# Binding a strand and hydrophobic patch on NADPH dependent preQ0 reductase

This site on the Enterobacteriaceae NADPH dependent preQ0 reductase mixes polar strand backbone, hydrophobic side chains and a charged lysine. A binder must cover the greasy surface while compensating any polar groups it strips of water.

Target sequence: MKLFINDLTVMDFSFLDAESGLIGDSLIVDIILEGDLNAESMVMDFSHAKKSIKHEIDKLADHVLIVPEQNSHIIVSHAGTTTEVAMLRKNGETQCFISGPQESFWLVQTDNINSRCLESQIEKHLLACLPQGVKDITITLRPESINGDSYHYSHGLKKHRGNCQRIAHGASLCDQNFCGW

Starting minibinder, 73 residues: MSERLLMLKQAVEFALKDAYEDGNIMGILDEGLEVVVRRKNPDTKELEVIIENATPEERELIEKTFEDFKRRN

Backbone model:
């Protein structure tokens, strides 16, 4: 028996896109929970898991930059307690440079940031901290729909993404950038 | 009542409570059965229950559970 919760929370985050640079986005979080089900522990475990998942997602995305560490045009280096991230143009010139404390960055082992890689990373993180009664979790990140549109945010700016965001789960977000910056 | 049906009843009760209190869209998936519990309108706490691929016994149980919930709330 599986339990799902749609619209659990909204994940607001910023990431580096190899083509578009710094992009802000907002994705709706849906979850599916599966666990060892007996009458007393099922409600307890799922209620506790729901609260924990919301809390952990809010912590993961709070004021951090998501960096695709395996991208050949993105160079990550550490200088003491400082992490430095450079995104390079094809000619080797620096397109952007970001420096900050290590906790300002979420380094992901991927070449591009998309909803599928984030779902996988969040699922792995959450399985490590969920109650023992919860055996499996599935995270779904889908675009926020406002009058059929979706939004990108960068430094407080808004930009509409058009129709590619309505299928964020399927193909366009998983295989492509977030429709440019 | 079977253990599976008892667990289904309790899952439906949890889904009803959570949709009522927190306004989430709640669902249960089991052996092809799908149950969705949500508010009819964002502005109200009135719920609807959508049932797909239920046996007659499962449907009767879910509908009774929903009616009992409405009576108490």
């Amino acid at each position: 028996m599986k339990l799902f919760i749609n619209d659990l929370t909204v994940m607001d985050f910023s990431f580096l896109d190899a083509e578009s640079g710094l992009i802000g986005d907002s994705l709706i979080v849906d979850i599916i929970l599966e666990g060892d089900l007996n009458a007393e522990s099922m409600v307890m475990d799922f209620s506790h898991a729901k609260k924990s998942i919301k809390h952990e997602i809010d912590k993961l995305a709070d004021h951090v930059l998501i960096v695709p560490e395996q991208n050949s045009h993105i160079i990550v280096s550490h200088a003491g307690t400082t992490t430095e991230v450079a995104m390079l143009r094809k000619n080797g010139e620096t397109q952007c440079f970001i420096s900050g404390p290590q906790e300002s960055f979420w380094l992901v082992q991927t070449d591009n940031i998309n909803s599928r890689c984030l779902e996988s990373q969040i699922e792995k993180h959450l399985l490590a901290c969920l109650p023992q009664g919860v055996k499996d979790i599935t995270i779904t990140l889908r675009p926020e729909s406002i009058n059929g549109d979706s939004y990108h945010y960068s430094h407080g700016l808004k930009k509409h993404r058009g129709n590619c965001q309505r299928i964020a789960h399927g193909a366009s977000l998983c295989d492509q950038n977030f429709c440019g910056w | 009542m079977s253990e599976r049906l008892l667990m289904l009843k309790q899952a439906v009760e949890f889904a009803l409570k959570d949709a009522y209190e927190d306004g989430n869209i709640m669902g249960i998936l089991d052996e092809g059965l799908e149950v969705v519990v949500r508010r009819k309108n964002p502005d109200t706490k009135e719920l609807e229950v959508i049932i797909e691929n239920a046996t007659p016994e499962e449907r009767e149980l879910i509908e009774k559970t929903f009616e009992d919930f409405k009576r108490r709330n």

The starting binder pairs its first strand with the target's N-terminal strand and lays its first helix alongside. All structures and outcomes here come from computational prediction, not measurement. Target residues are labelled as such; all others belong to the binder.

## The first helix and paired strand

The first candidate puts serine in place of helix residue Gln10, which touches target Ala39. On the strand, it has valine in place of Met26, which contacts target Leu3 and Ile5, and tyrosine in place of Ile28, which contacts target Met1.

The combination is predicted to strengthen binding and becomes the working design. Ser10 hydrogen-bonds to the backbone of target Met44 and meets target Phe46, Val26 keeps its predecessor's partners, and Tyr28 adds target Leu3. Met7 gains target Val43, Met44 and Phe46. Better hydrophobic coverage may explain the gain, though no substitution is isolated.

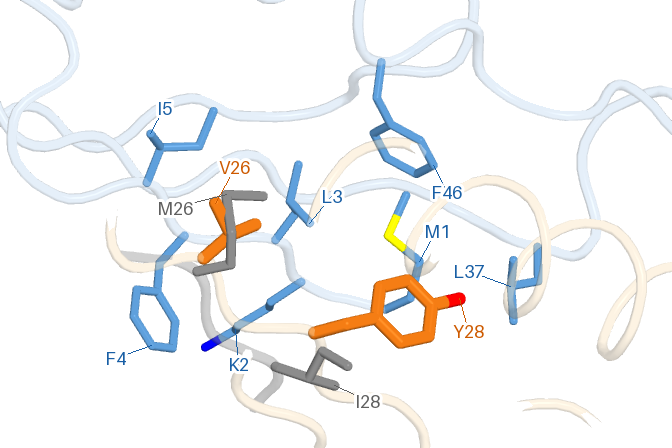
Tyr28 and Val26 near target Met1, Leu3 and Ile5, with old side chains gray, new ones orange and target residues blue. Throughout, dashed lines are the polar contacts of just the one model drawn; a bond that most other predictions lack is treated as absent in the text.

Next comes methionine in place of both Phe14, whose ring lies against target Leu3, Ile5, Phe46, Ser47 and Lys50, and Asp30, beside target Met1. The modelled interaction gets weaker. Met30 keeps its partner, but Met14 reaches only target Val43 and Ser47, suggesting that a flexible chain bridges the target's strand and helix less well than the ring.

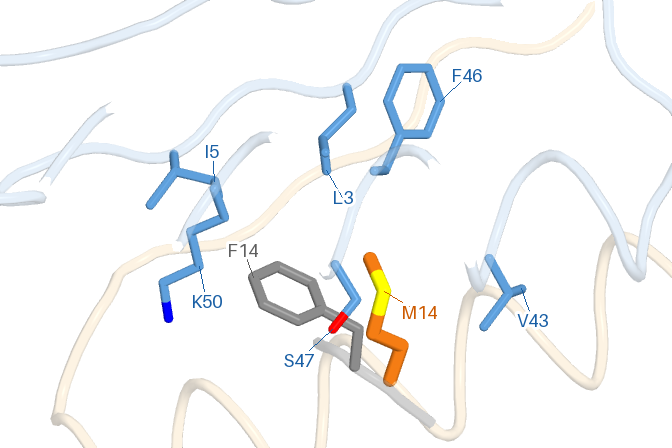
Methionine in place of Phe14, near target Val43, Phe46 and Ser47.

## The loop and its flanking contacts

Glutamine in place of Asn24 lengthens a loop residue that touches target Ile5. The result is a predicted gain, and it is carried forward. Gln24 keeps that contact and hydrogen-bonds to target Lys50 and the backbone of target Asp7 and Leu8, although Ser10 loses its hydrogen bond. The extra methylene probably brings the amide within reach of these partners.

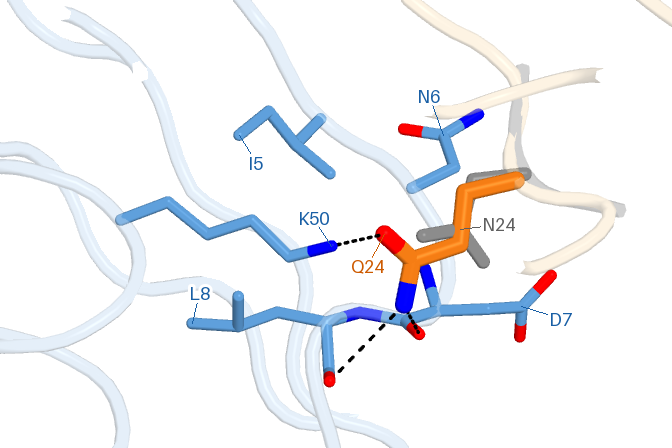
Glutamine in place of Asn24, near target Asp7, Leu8 and Lys50.

Another candidate has phenylalanine in place of Met7, which rests against target Met1, Leu37, Val43, Met44 and Phe46. It also has asparagine in place of the hydrogen-bonding Gln24, and serine in place of Gly27, whose backbone pairs with target Phe4.

A large predicted loss follows. Phe7 contacts target Met1, Leu37 and Met42, Ser27 presses against target Phe4, and the loop's hydrogen bonds vanish. Undoing the glutamine probably contributes, but the shares cannot be separated.

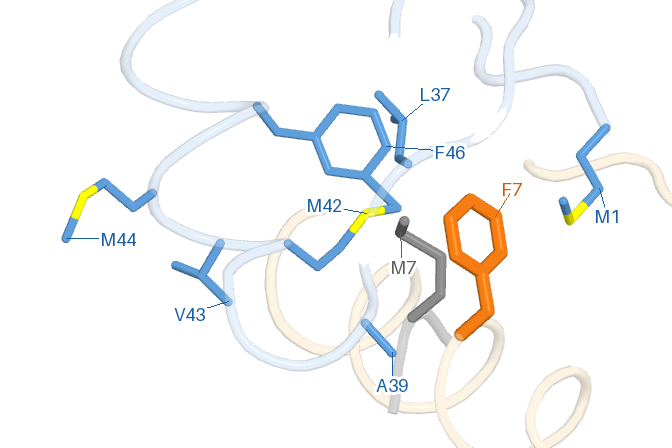
Phenylalanine in place of Met7, near target Met1, Leu37 and Met42.

## The hydrophobic patch and sheet face

Threonine in place of Met7 shortens the side chain on that hydrophobic patch. It comes with isoleucine in place of Leu29, which contacts target Lys2 and Phe4, and alanine in place of Val36, which grazes target Phe4 from the second strand.

Predicted binding is essentially unchanged, and the working design stays. Thr7 meets target Asn38 and hydrogen-bonds to the backbone of target Ala39, while Ile29 preserves strand pairing. The polar contacts may offset the lost packing.

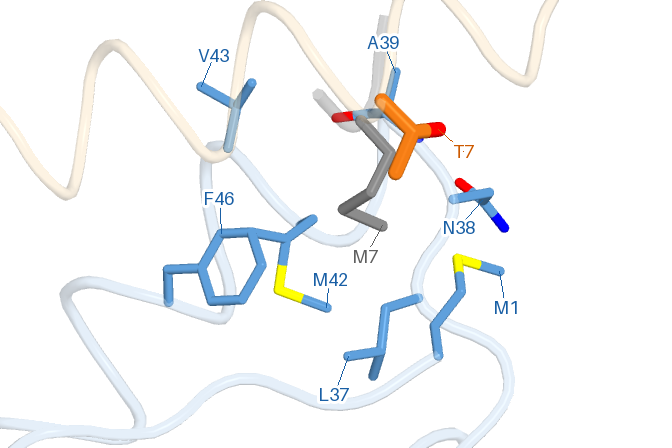
Threonine in place of Met7, near target Leu37, Asn38 and Ala39.

Methionine in place of Val36, at the fringe of target Phe4, accompanies alanine in place of Glu60, a second-helix residue without lasting target contact. This candidate is less likely to bind, by the model. Met36 reaches the target ring, but Met7 loses target Met1 and Met44, and Val26 loses target Leu3. The added bulk may shift the binder's seating.

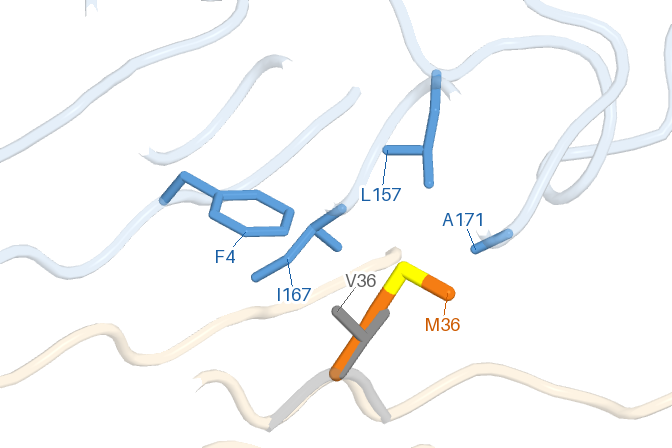
Methionine in place of Val36 near target Phe4, with the old binder overlaid on the new pose.

The next candidate has valine in place of Glu3, which hydrogen-bonds to target Ser41; phenylalanine in place of Ser10, now only brushing target Val43, Met44 and Phe46; and serine in place of Gly27, opposite target Phe4.

Binding is predicted to weaken sharply. Phe10 meets target Val43 and Ser27 meets target Phe4, but the Glu3 hydrogen bond goes and Val26 loses target Ile5. Crowding at formerly small positions is a plausible cause.

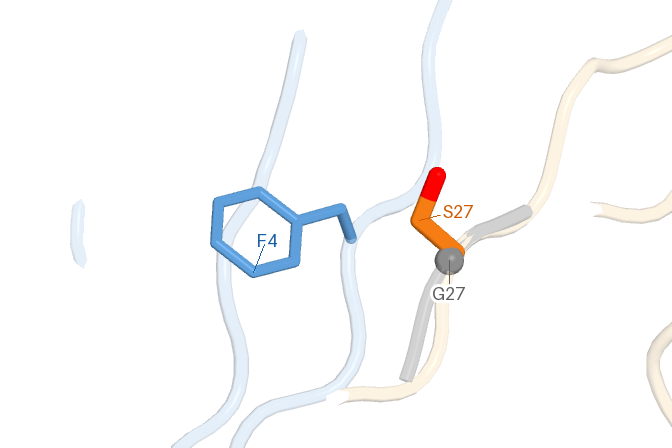
Serine in place of Gly27, beside target Phe4.

Arginine in place of Leu6, which skims target Val43, is paired with leucine in place of Phe14, the ring spanning the target's strand and helix. The modelled interaction gets much weaker. Arg6 finds no stable partner, and Leu14 only grazes target Phe46 and Ser47. Losing the ring's broad surface probably matters, though arginine may contribute.

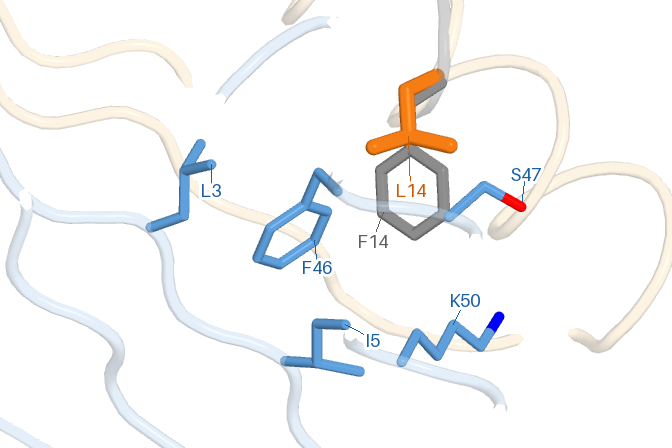
Leucine in place of Phe14, near target Leu3, Ile5 and Phe46.

## Charged positions and the strand's centre

Leucine in place of Asp18 replaces a salt-bridge partner of target Lys50. With it come valine in place of Ile25 and leucine in place of Gly27, whose backbones pair with target Asn6 and Phe4 respectively. This candidate is far less likely to bind, by the model. Its placement on the target is too uncertain for contacts to explain why.

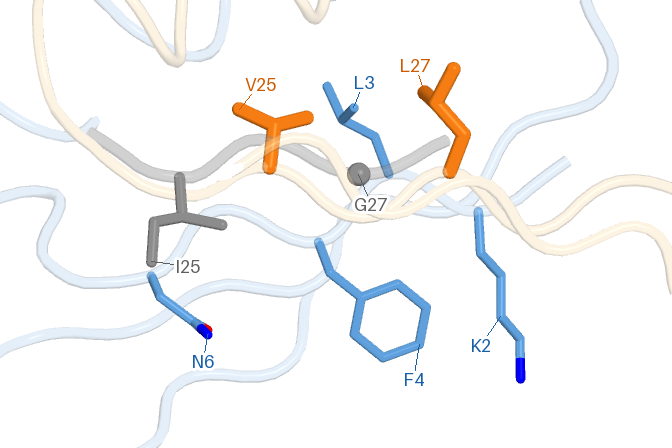
Leucine in place of Gly27 and valine in place of Ile25, with target Phe4 and Asn6.

Arginine goes in place of both Met7, on the hydrophobic patch, and Asp30, against target Met1. The pair brings a predicted loss. Arg30 keeps its neighbour, while Arg7 forms a salt bridge with target Asp36 and touches target Ala39 and Met42. The new charge pair apparently fails to repay the lost hydrophobic packing.

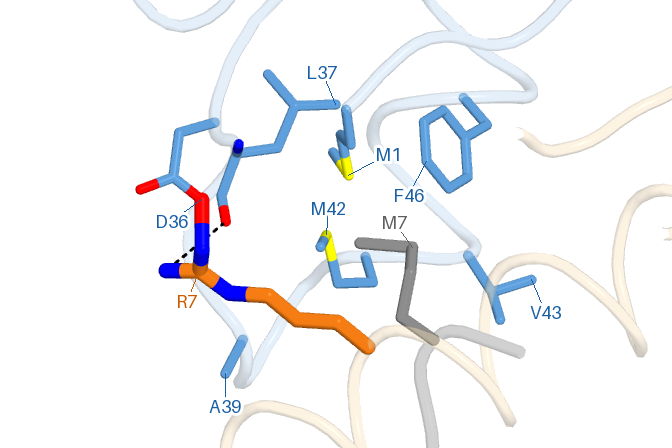
Arginine in place of Met7, near target Asp36, Ala39 and Met42.

Leucine in place of Gly27, opposite target Phe4, now appears alone. It is predicted to weaken binding. The backbone pairing survives and Leu27 contacts the target ring, but Leu29 loses that ring and Val26 loses target Ile5. A side chain here seems to displace its neighbours, which also fits the same Val26 contact disappearing in both Ser27 candidates.

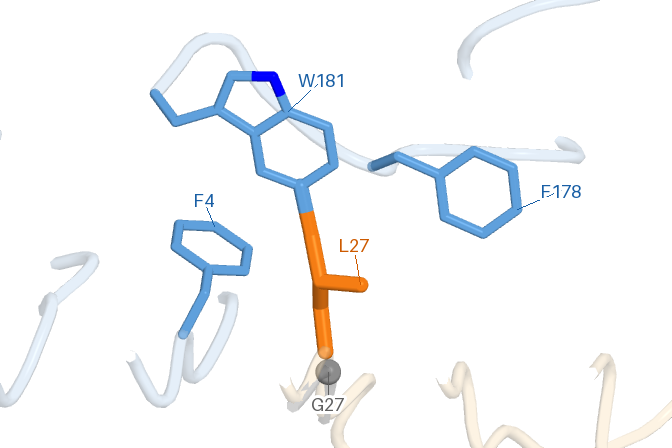
Leucine in place of Gly27 near target Phe4, Phe178 and Trp181, with the old binder overlaid on the new pose.

## The periphery

Valine in place of Ile62 trims a second-helix residue with no persistent target contact. Predicted binding stays about level, and the substitution is not kept. Val62 also sits off the interface, which probably explains the indifference.

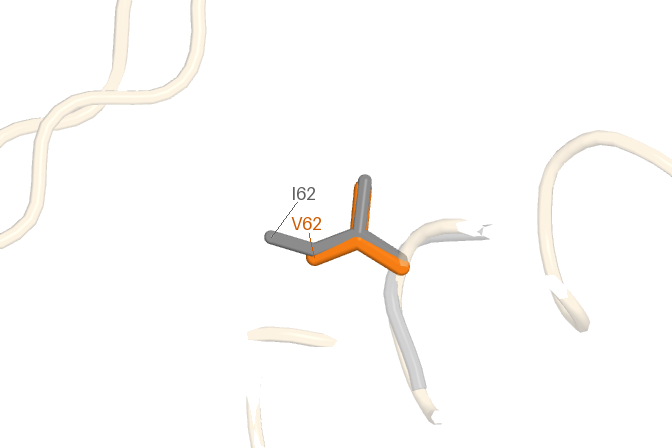
Valine in place of Ile62, with no target residue close enough to show.

Threonine goes in place of both Asp18, salt-bridged to target Lys50, and Ile25, paired with target Asn6. The modelled interaction gets stronger, and both substitutions enter the working design. Thr18 gives up the salt bridge and Thr25 retains the backbone pairing, so the contacts do not explain the gain.

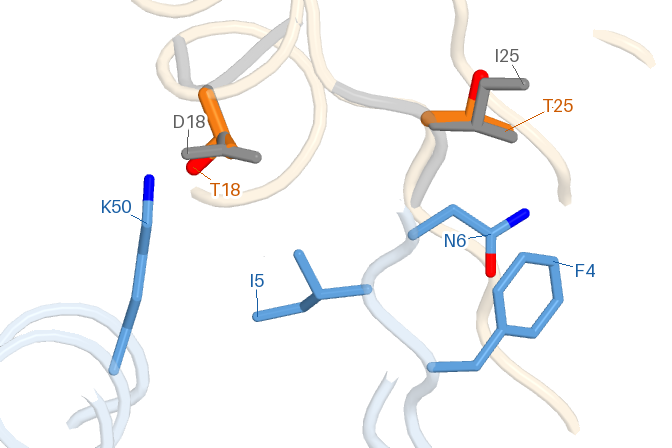
Threonine in place of Ile25 and Asp18, near target Asn6 and Lys50.

## Packing along the helix and strand

Isoleucine goes in place of Glu3, now lightly touching target Leu37 and Asn38; Met7, on the hydrophobic patch; and Phe14, between the target's strand and helix. The outcome is a predicted loss. Ile3 has no steady partner, Ile7 shifts toward target Asn38, Ala39 and Met42, and Ile14 loses the target strand. Beta-branched side chains may lack the reach and shape this helix face needs.

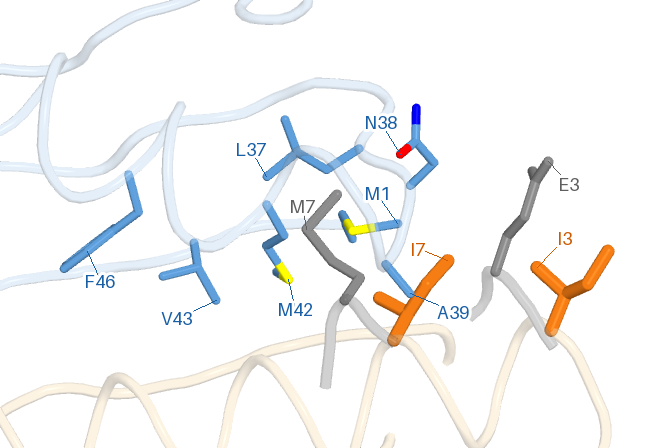
Isoleucine in place of Met7 and Glu3, near target Leu37, Asn38 and Met42.

Another candidate has leucine in place of Ala11, against target Phe46; leucine in place of Val26, against target Leu3 and Ile5; and phenylalanine in place of Leu29, against target Phe4.

Together they are predicted to weaken binding. Each keeps its partners, and Phe29 adds packing against target Lys2. However, Met7 loses target Leu37 and Met44, and Phe14 loses target Leu3, suggesting that extra bulk nudges the helix away.

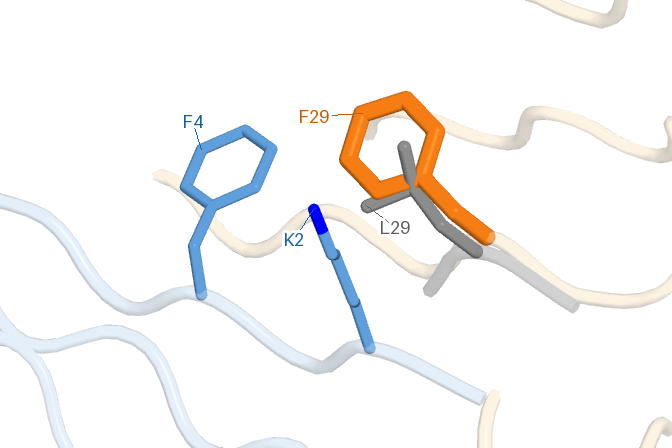
Phenylalanine in place of Leu29, beside target Lys2 and Phe4.

## The interface as a whole

The best design carries Ser10, Thr18, Gln24, Thr25, Val26 and Tyr28. By the model, it is far more likely to bind than the starting design, and its interface is confidently predicted.

Final sequence: MSERLLMLKSAVEFALKTAYEDGQTVGYLDEGLEVVVRRKNPDTKELEVIIENATPEERELIEKTFEDFKRRN

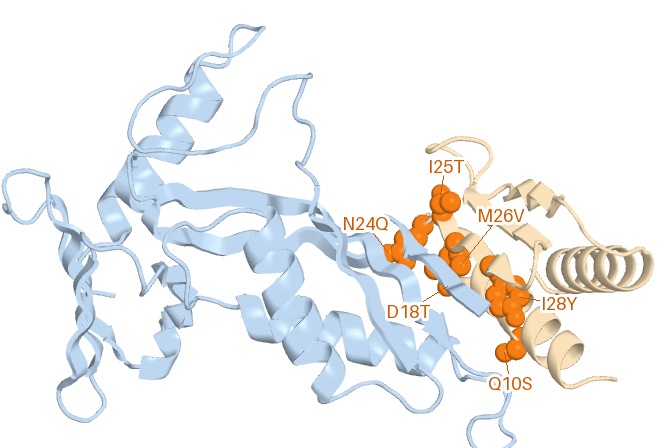
The final complex, with the target pale blue, the binder pale orange and side chains that differ from the start as orange spheres.

The predictions favor a binder strand whose positions 25, 27 and 29 pair with the backbone of target Asn6, Phe4 and Lys2. Glycine suits position 27, while Val26 and Tyr28 cover target Met1, Leu3 and Ile5. In the loop, glutamine's longer amide reaches hydrogen-bond partners that Asn24 misses. On the helix, the predictions favor aromatic Phe14 and flexible, hydrophobic Met7, although neither is varied alone and Thr7 is tolerated in one combination. Asp22 retains a salt bridge to target Lys50, whereas the one from Asp18 appears dispensable.

The predictions argue against a side chain at position 27, removing the ring at 14, and extra bulk around 11, 29 and 36, where a new local contact can come at the expense of established packing elsewhere.